# Exploring a nanobody's interface with the ribonuclease VapC

The starting design is a 125-residue nanobody that sits against VapC, a ribonuclease from Verrucomicrobiota, mainly through its CDR2 and CDR3 loops. All structures and binding changes here come from computation, and none has been checked by experiment.

Target sequence, possibly one domain of the protein: MSKDLLLDTSVVIGHLRGSIDVLALANHQEELFLPLVALGELYKGALASNRPEHNRREIDDFLLIAGLLHPDSATADAYAYISVQLKCKGVPIPENDIWIAAVALECNMPLATRDAHFRKVDGLELIFW

Starting nanobody: QVQLVESGGGSVQAGGSLRLSCAASGSISSIKYMGWFRQAPGKEREGVAALYLKKGATYYANSVKGRFTVSLDNAKNTVYLQMNSLKPEDTALYYCAAGSEGARLWLKQEGYAYWGQGTQVTVSA

A model of the two together, with the target as the first chain:
Amino acid sequence: MSKDLLLDTSVVIGHLRGSIDVLALANHQEELFLPLVALGELYKGALASNRPEHNRREIDDFLLIAGLLHPDSATADAYAYISVQLKCKGVPIPENDIWIAAVALECNMPLATRDAHFRKVDGLELIFW
Amino acid sequence: QVQLVESGGGSVQAGGSLRLSCAASGSISSIKYMGWFRQAPGKEREGVAALYLKKGATYYANSVKGRFTVSLDNAKNTVYLQMNSLKPEDTALYYCAAGSEGARLWLKQEGYAYWGQGTQVTVSA
């Protein structure tokens, strides 16, 4: 019935800044997951910020409510498929977004996002927050 | 009907490493999470790390992030806790646990029905 949710970087940023509340928006029965690439983007943002240690702590606290997913060879297969599909359609999206989409397709998970780029990926179940 | 057997505890100086093992046997097909908890003298039992077996997601307490790594050997039904850069504050009795219920309870003991007897880790200054 309920599916577990994959979160992208934009949703986590929105949550940490208070513009959305992930826990209010998600069904209580759904596990929340974050792909490793999105964590990398969040850490990069923290390092570049005016409060890097504070922002890192907030990200690490968020990982108490969302599990971290690591890519594997099945993720790589999905990445390759999506990359070729987008190239054939002439509608590129950022490379990190392709990796995030690959995790969502591989795991058969809806992707919660604030980024319309993901509409370009065929077969991806999207939830816009 | 799940049996959990921990091993690998011991004494080590601060800065050292240990690897704990937890072998699961019995009716293990229903288990979704395996986790590590610890209890220091006079303290409450606290969650340390957990692994969602089906999707390989990992969860860590903030006090151990970057130092501890949880992993799975599916062939042996064994979960490991690699503990690096150990501190005296890591001294505790470490328990393996397994569970199948709840969302977002992976570092909370309420999510776990099966428990090992524990293995002692002692980190000297």
């Amino acid at each position: 019935m309920s599916k577990d949710l994959l979160l992208d970087t934009s949703v986590v940023i929105g949550h940490l800044r208070g513009s959305i509340d992930v826990l209010a928006l998600a069904n209580h029965q759904e596990e929340l997951f974050l792909p490793l690439v999105a964590l990398g983007e969040l850490y990069k943002g923290a390092l570049a910020s005016n409060r890097p240690e504070h922002n890192r702590r907030e990200i690490d606290d968020f990982l108490l409510i969302a599990g971290l997913l690591h890519p594997d060879s099945a993720t790589a297969d999905a990445y390759a498929y999506i990359s070729v599909q987008l190239k054939c359609k002439g509608v590129p999206i950022p490379e990190n977004d392709i990796w995030i989409a690959a995790v969502a397709l591989e795991c058969n998970m809806p992707l919660a996002t604030r980024d319309a780029h993901f509409r370009k990926v065929d077969g991806l179940e999207l939830i816009f927050w | 009907q799940v049996q959990l057997v921990e091993s690998g505890g011991g004494s080590v100086q601060a800065g050292g490493s240990l690897r704990l093992s937890c072998a699961a046997s019995g009716s293990i097909s229903s288990i979704k999470y395996m986790g590590w908890f610890r209890q220091a003298p006079g303290k409450e039992r606290e969650g340390v790390a957990a692994l969602y077996l089906k999707k390989g997601a990992t969860y860590y307490a903030n006090s151990v992030k970057g130092r501890f790594t949880v992993s799975l050997d599916n062939a042996k039904n064994t979960v490991y806790l690699q503990m690096n850069s150990l501190k005296p504050e890591d001294t505790a009795l470490y328990y393996c646990a397994a569970g199948s219920e709840g969302a977002r309870l992976w570092l909370k003991q309420e999510g776990y029905a099966y428990w090992g007897q524990g293995t002692q880790v002692t980190v000297s200054a």

Numbering runs sequentially along each chain, with no antibody scheme. CDR2 lies along a target strand, where the binder's Thr58 pairs backbones with Leu68 and hydrogen-bonds to His70. Nearby, the binder's Tyr52 and Ala57 rest on the target's Phe33. From CDR3, Arg104 reaches the target loop around Asn27, and Trp106 meets the target's Glu31, Leu64 and Ile65. Framework residues Asn62 and Lys65 touch the target's Asp60 and Asp61.

Every substitution is in the nanobody, and each variant is built on and compared with the best design so far.

## Arg104 to Asp

With Arg104 to Asp in CDR3, computed binding goes down sharply. The arginine packs against the target's Leu23 and Leu32 and hydrogen-bonds to the backbone of Asn27 and Glu30. Aspartate is short, negative and unable to donate those bonds, which may be why the variant has no reliable placement.

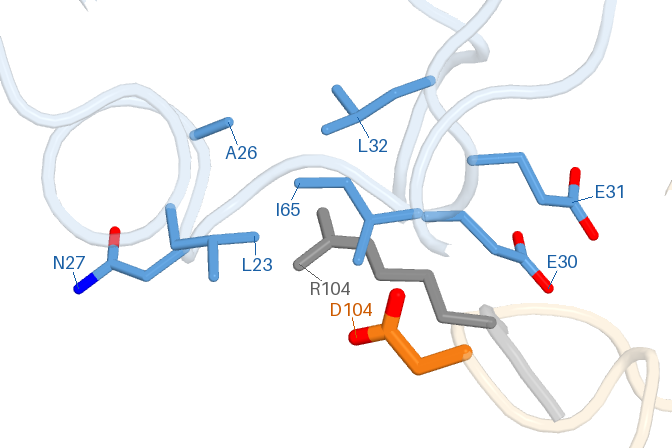
Arg104 to Asp near the target's Leu23, Asn27, Glu30 and Leu32, with the old side chain gray, the new one orange and target residues blue. In every panel, a dashed line is a polar contact in that particular model; the discussion ignores those that don't recur across predictions.

## Tyr52 to Thr

Tyr52 to Thr, in CDR2, is predicted to bind much worse. The tyrosine ring lies against the target's Phe33, and threonine probably cannot reach far enough to replace it. How this variant docks is uncertain.

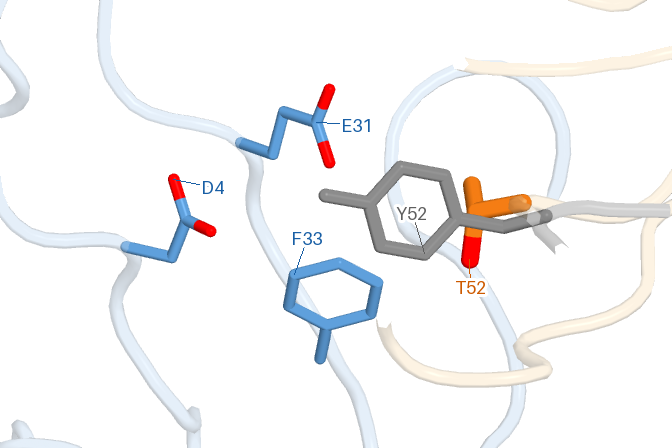
Tyr52 to Thr beside the target's Asp4, Glu31 and Phe33.

## Gly56 to Ser, Tyr59 to Asn and Arg104 to Gln

Combining Gly56 to Ser, Tyr59 to Asn and Arg104 to Gln lowers computed binding. Gly56 has no steady contact to lose, but Tyr59 covers the target's Ala66 and Gly67, and Arg104 holds the Asn27 loop. Shortening either could be costly, though no dependable pose emerges and the effects cannot be separated.

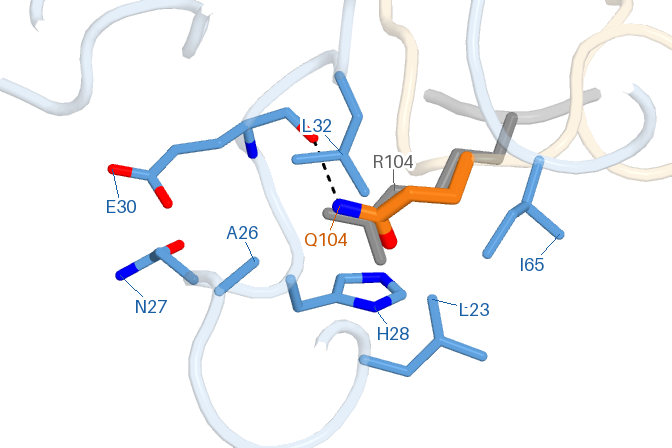
Arg104 to Gln among the target's Leu23, Asn27, Glu30 and Leu32.

## Thr58 to Met

Changing Thr58 to Met gives a variant predicted to bind worse, with an unresolved binding position. Methionine lacks the hydroxyl that suits the target's His70, and its length may also disturb the backbone pairing with Leu68.

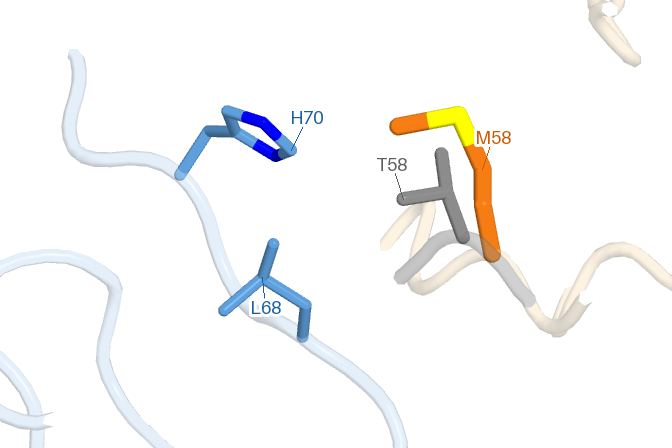
Thr58 to Met next to the target's Leu68 and His70.

## Tyr52 to Val

Computed binding falls steeply with Tyr52 to Val, and the docking is again uncertain. Valine is shaped like threonine but nonpolar, so hydrophobicity alone seems insufficient. Packing on the target's Phe33 probably takes a longer side chain.

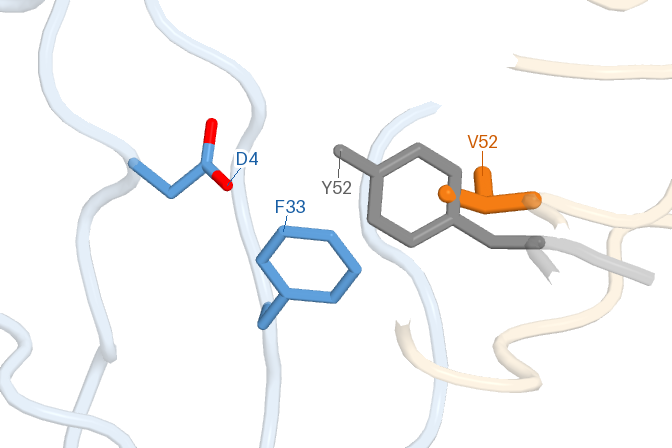
Tyr52 to Val near the target's Asp4 and Phe33.

## Gly56 to Arg

With Gly56 to Arg, computed binding goes up. Where glycine makes no lasting contact, arginine forms salt bridges with the target's Asp72 and Glu106, hydrogen-bonds to Thr75, and both packs on His70 and pairs with its backbone. The binder's Lys55 also settles onto the target's Phe33. A long, positive side chain appears to suit this acidic patch, and the variant becomes the best design so far.

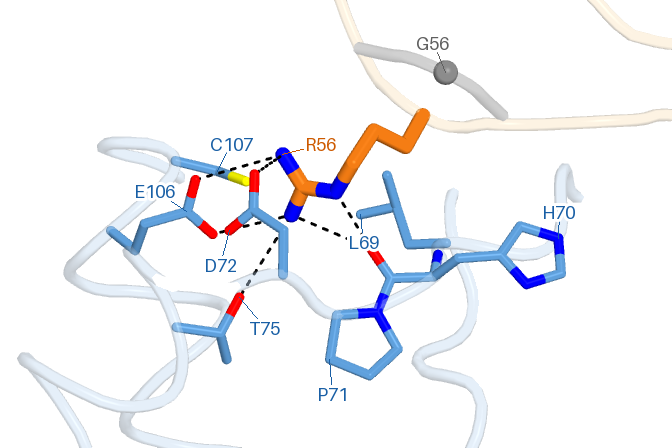
Gly56 to Arg with the target's His70, Asp72, Thr75 and Glu106.

## Thr58 to Leu

Thr58 to Leu is predicted to bind far worse. Leucine only grazes the target's Leu68, losing both the backbone pairing and the hydrogen bond to His70. The binder's Arg56 also loses its backbone pairing and packing with His70, along with its salt bridge to the target's Glu106. The extra bulk seems to loosen this stretch of CDR2.

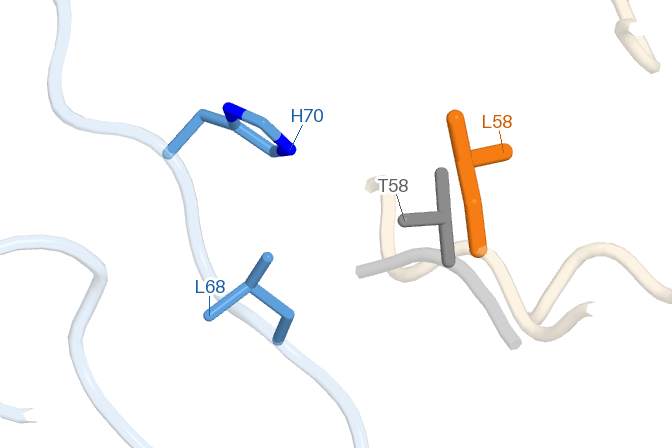
Thr58 to Leu beside the target's Leu68 and His70.

## Tyr52 to Arg, Thr58 to Val, Ala103 to Trp and Arg104 to Lys

Together, Tyr52 to Arg, Thr58 to Val, Ala103 to Trp and Arg104 to Lys send computed binding far down. No trustworthy pose remains. Position 52 trades its ring for a charge, valine removes the hydroxyl facing the target's His70, tryptophan adds bulk by the target's Gln29 and Glu31, and lysine has fewer hydrogen-bond donors than arginine. No single substitution can be blamed.

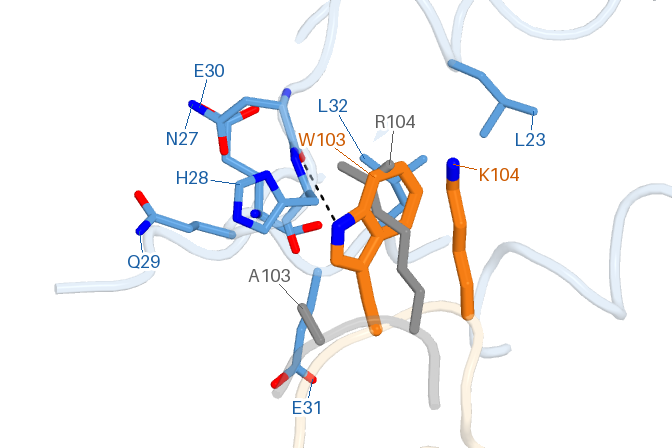
Ala103 to Trp and Arg104 to Lys along the target's Asn27 to Leu32.

## Tyr33 to His, Lys55 to Leu and Thr58 to Tyr

The variant with Tyr33 to His in CDR1, Lys55 to Leu and Thr58 to Tyr is predicted to bind much worse. His33 gives up tyrosine's hydrogen bond and packing with the target's Glu31. Leu55 lies on the target's Phe33, Leu69 and Cys107, but loses lysine's salt bridge to Asp4. Tyr58 keeps the pairing with the target's Leu68, yet only packs against His70. The lost polar contacts may collectively explain the drop.

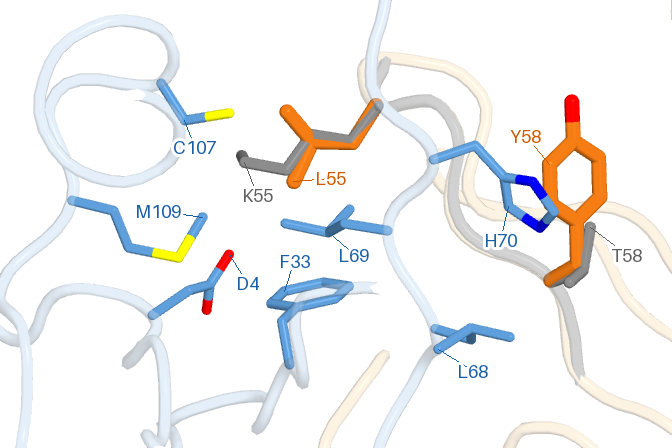
Lys55 to Leu and Thr58 to Tyr near the target's Asp4, Phe33, Leu69 and His70.

## Arg56 to Ser

Arg56 to Ser brings a large fall in computed binding. Serine just brushes the target's Leu68 and His70, and the salt bridges to Asp72 and Glu106 disappear. This suggests that the earlier gain depends on arginine's reach and charge, beyond simply replacing glycine.

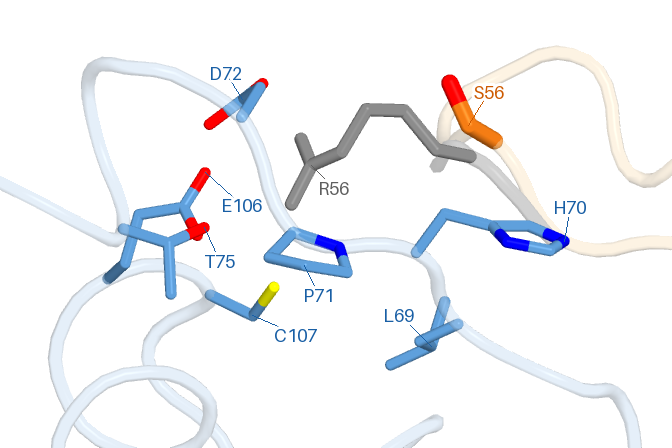
Arg56 to Ser with the target's His70, Asp72, Thr75 and Glu106.

## Tyr33 to Asn, Tyr52 to Met and Ala57 to Tyr

Computed binding goes down heavily when Tyr33 to Asn, Tyr52 to Met and Ala57 to Tyr are combined. Both tyrosines touching the target's Glu31 are removed, while a large ring enters where alanine fits against the target's Phe33 and Leu69. Lost contacts and crowding are both plausible, but the placement is too uncertain to tell.

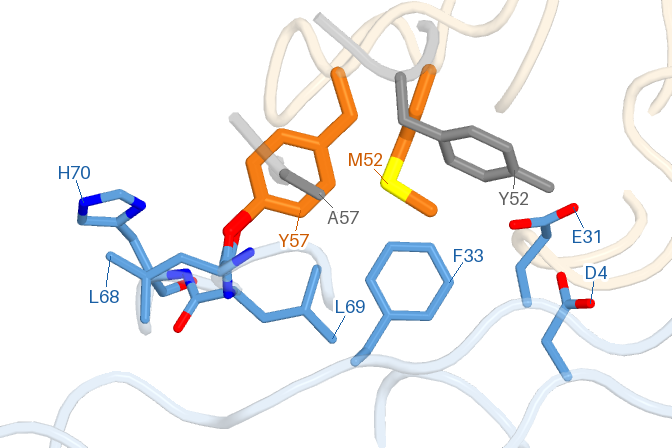
Ala57 to Tyr and Tyr52 to Met around the target's Glu31, Phe33 and Leu69.

## Ala57 to Ser

Ala57 to Ser is predicted to bind worse. Serine keeps the contact with the target's Phe33 and adds a hydrogen bond to the Leu68 backbone, but leaves Leu69. The binder's Arg56 also loses its packing and backbone pairing with the target's His70. A new hydrogen bond apparently does not repay the disturbance to this largely nonpolar spot.

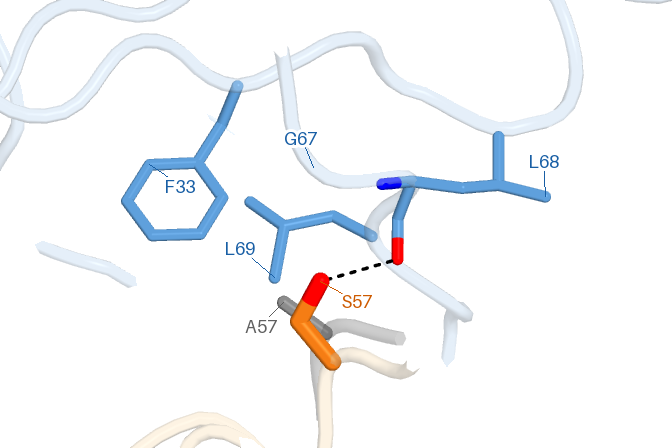
Ala57 to Ser by the target's Phe33, Leu68 and Leu69.

## Thr58 to Gln

For Thr58 to Gln, computed binding drops a long way. The pairing with the target's Leu68 survives, but the hydrogen bond to His70 does not, and the binder's Arg56 loosens against that same histidine. Polarity seems insufficient here without threonine's short, precisely placed hydroxyl.

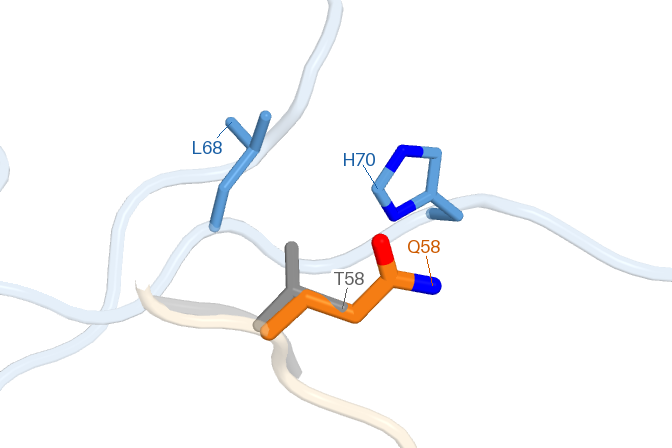
Thr58 to Gln next to the target's Leu68 and His70.

## Lys55 to Tyr

Lys55 to Tyr is predicted to bind better. The salt bridge to the target's Asp4 is lost, but the ring retains the packing on Phe33, Leu69 and Met109 and extends it to Cys107. A broad aromatic face likely suits this hydrophobic patch. Tyr55 is carried forward, although in this model the binder's Arg56 loses its bonds to the target's His70 backbone and is left hardly touching the target.

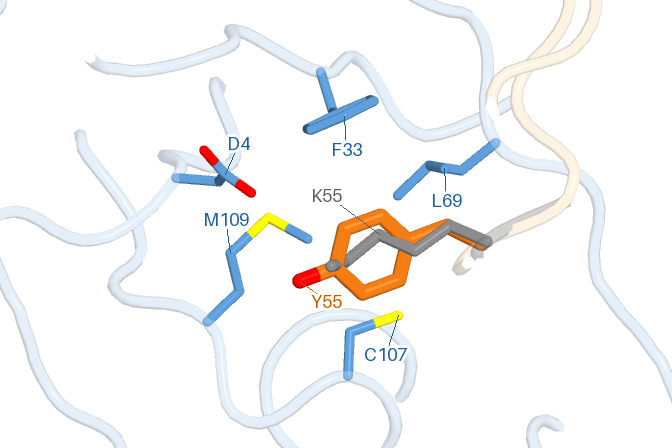
Lys55 to Tyr against the target's Phe33, Leu69, Cys107 and Met109.

## Tyr33 to Pro, Tyr55 to Arg and Arg56 to Pro

With Tyr33 to Pro, Tyr55 to Arg and Arg56 to Pro, computed binding goes down greatly, and no convincing pose is found. The hydrogen bond from Tyr33 to the target's Glu31 is no longer possible, and a charge replaces the ring on the hydrophobic patch. The prolines may also distort their loops, though the individual effects are unknown.

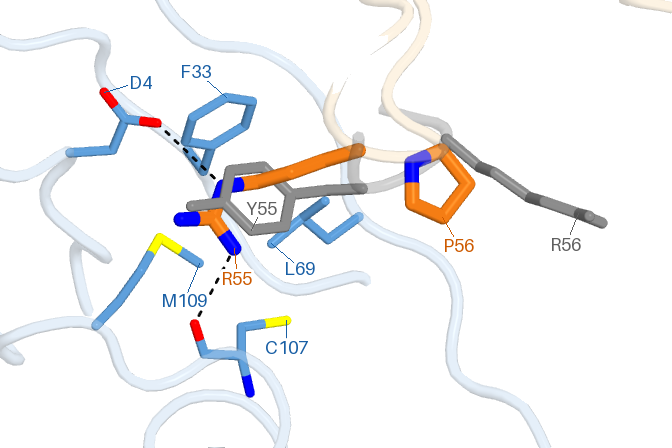
Tyr55 to Arg and Arg56 to Pro near the target's Phe33, Leu69 and Met109.

## Tyr52 to Arg, Gly102 to Ser and Leu107 to Gln

Making Tyr52 to Arg, Gly102 to Ser and Leu107 to Gln together raises computed binding. Arg52 preserves the packing on the target's Glu31 and Phe33 while adding salt bridges to Asp4 and Glu31. The binder's Tyr55 also gains a hydrogen bond to the target's Asp4, while Arg104 loses contacts with Glu31 and Leu32. Ser102 and Gln107 have little or no contact.

Arg52 offers the clearest chemical explanation, but it is never tested alone and also appears in an earlier, poorer combination. All three substitutions join the best design so far.

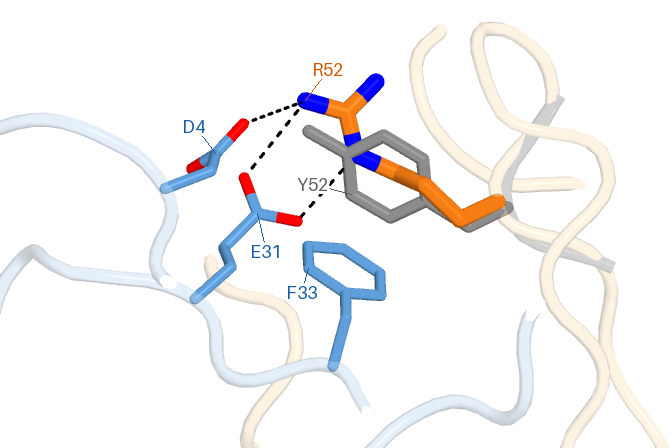
Tyr52 to Arg with the target's Asp4, Glu31 and Phe33.

## Leu105 to Pro

Leu105 to Pro, in CDR3, leaves computed binding about level. Proline packs on the target's Leu64, whereas leucine has no steady partner, and the binder's Trp106 shifts to a backbone-to-backbone bond with Leu64. The added contact brings no clear benefit, so the substitution is not kept.

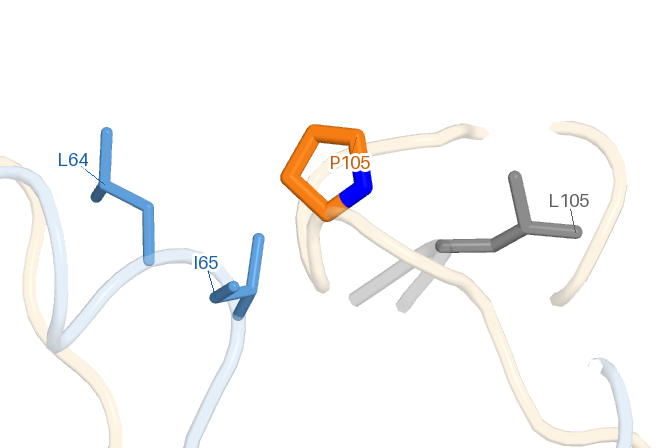
Leu105 to Pro near the target's Leu64 and Ile65, with the old binder laid onto the new pose.

## Leu105 to Pro, Gln109 to Glu, Gly111 to Lys and Tyr112 to Trp

The combination of Leu105 to Pro, Gln109 to Glu, Gly111 to Lys and Tyr112 to Trp is predicted to bind better, and all four are kept. Pro105 again meets the target's Leu64. The binder's Ser102 gains packing on the target's Glu31, and Arg104 on Leu32 and Ile65.

The other three substituted positions make no steady contact before or after. Since proline alone is neutral, they may help by shaping CDR3, but the contacts do not explain the gain.

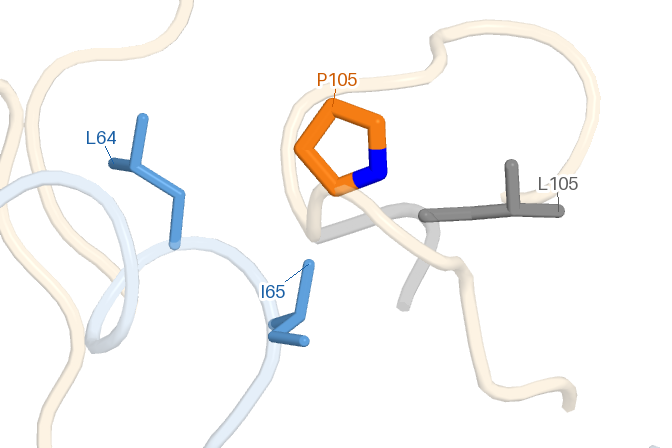
Leu105 to Pro beside the target's Leu64 and Ile65, with the old binder overlaid on the new pose.

## The resulting design

This last variant is the best overall, predicted to bind far better than the start and with a confidently modelled interface. It carries Arg52, Tyr55 and Arg56 in CDR2, and Ser102, Pro105, Gln107, Glu109, Lys111 and Trp112 in CDR3.

Final nanobody: QVQLVESGGGSVQAGGSLRLSCAASGSISSIKYMGWFRQAPGKEREGVAALRLKYRATYYANSVKGRFTVSLDNAKNTVYLQMNSLKPEDTALYYCAAGSESARPWQKEEKWAYWGQGTQVTVSA

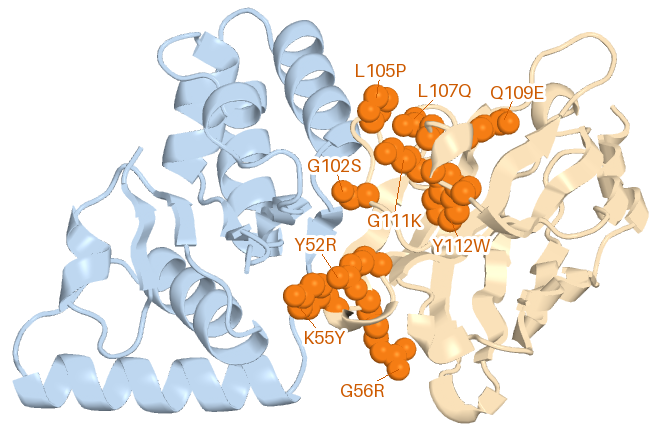
The whole final complex, with the target pale blue, the binder pale orange and side chains that differ from the start as orange spheres.

## What VapC wants from a binder

The predictions favor a CDR2 that pairs with the target's Leu68 strand and covers the hydrophobic patch around Phe33. On the binder, that means threonine at 58 for the bond to the target's His70, a small nonpolar alanine at 57, and tyrosine at 55. Position 52 appears to need length, and arginine there also matches the target's Asp4 and Glu31. Arginine is favored at 56 too, although its salt bridges do not persist in the final model.

In CDR3, the predictions favor keeping Arg104, which combines nonpolar packing with hydrogen bonds to the target's Asn27 and Glu30 backbone. The binder's Pro105 and Trp106 meet the target's Leu64, while its Lys32 and Tyr33 engage Glu31, though their separate value is not established.

The choices to avoid, by these predictions, are short branched side chains at 52, serine at 56 or 57, larger replacements for Thr58, and aspartate at 104.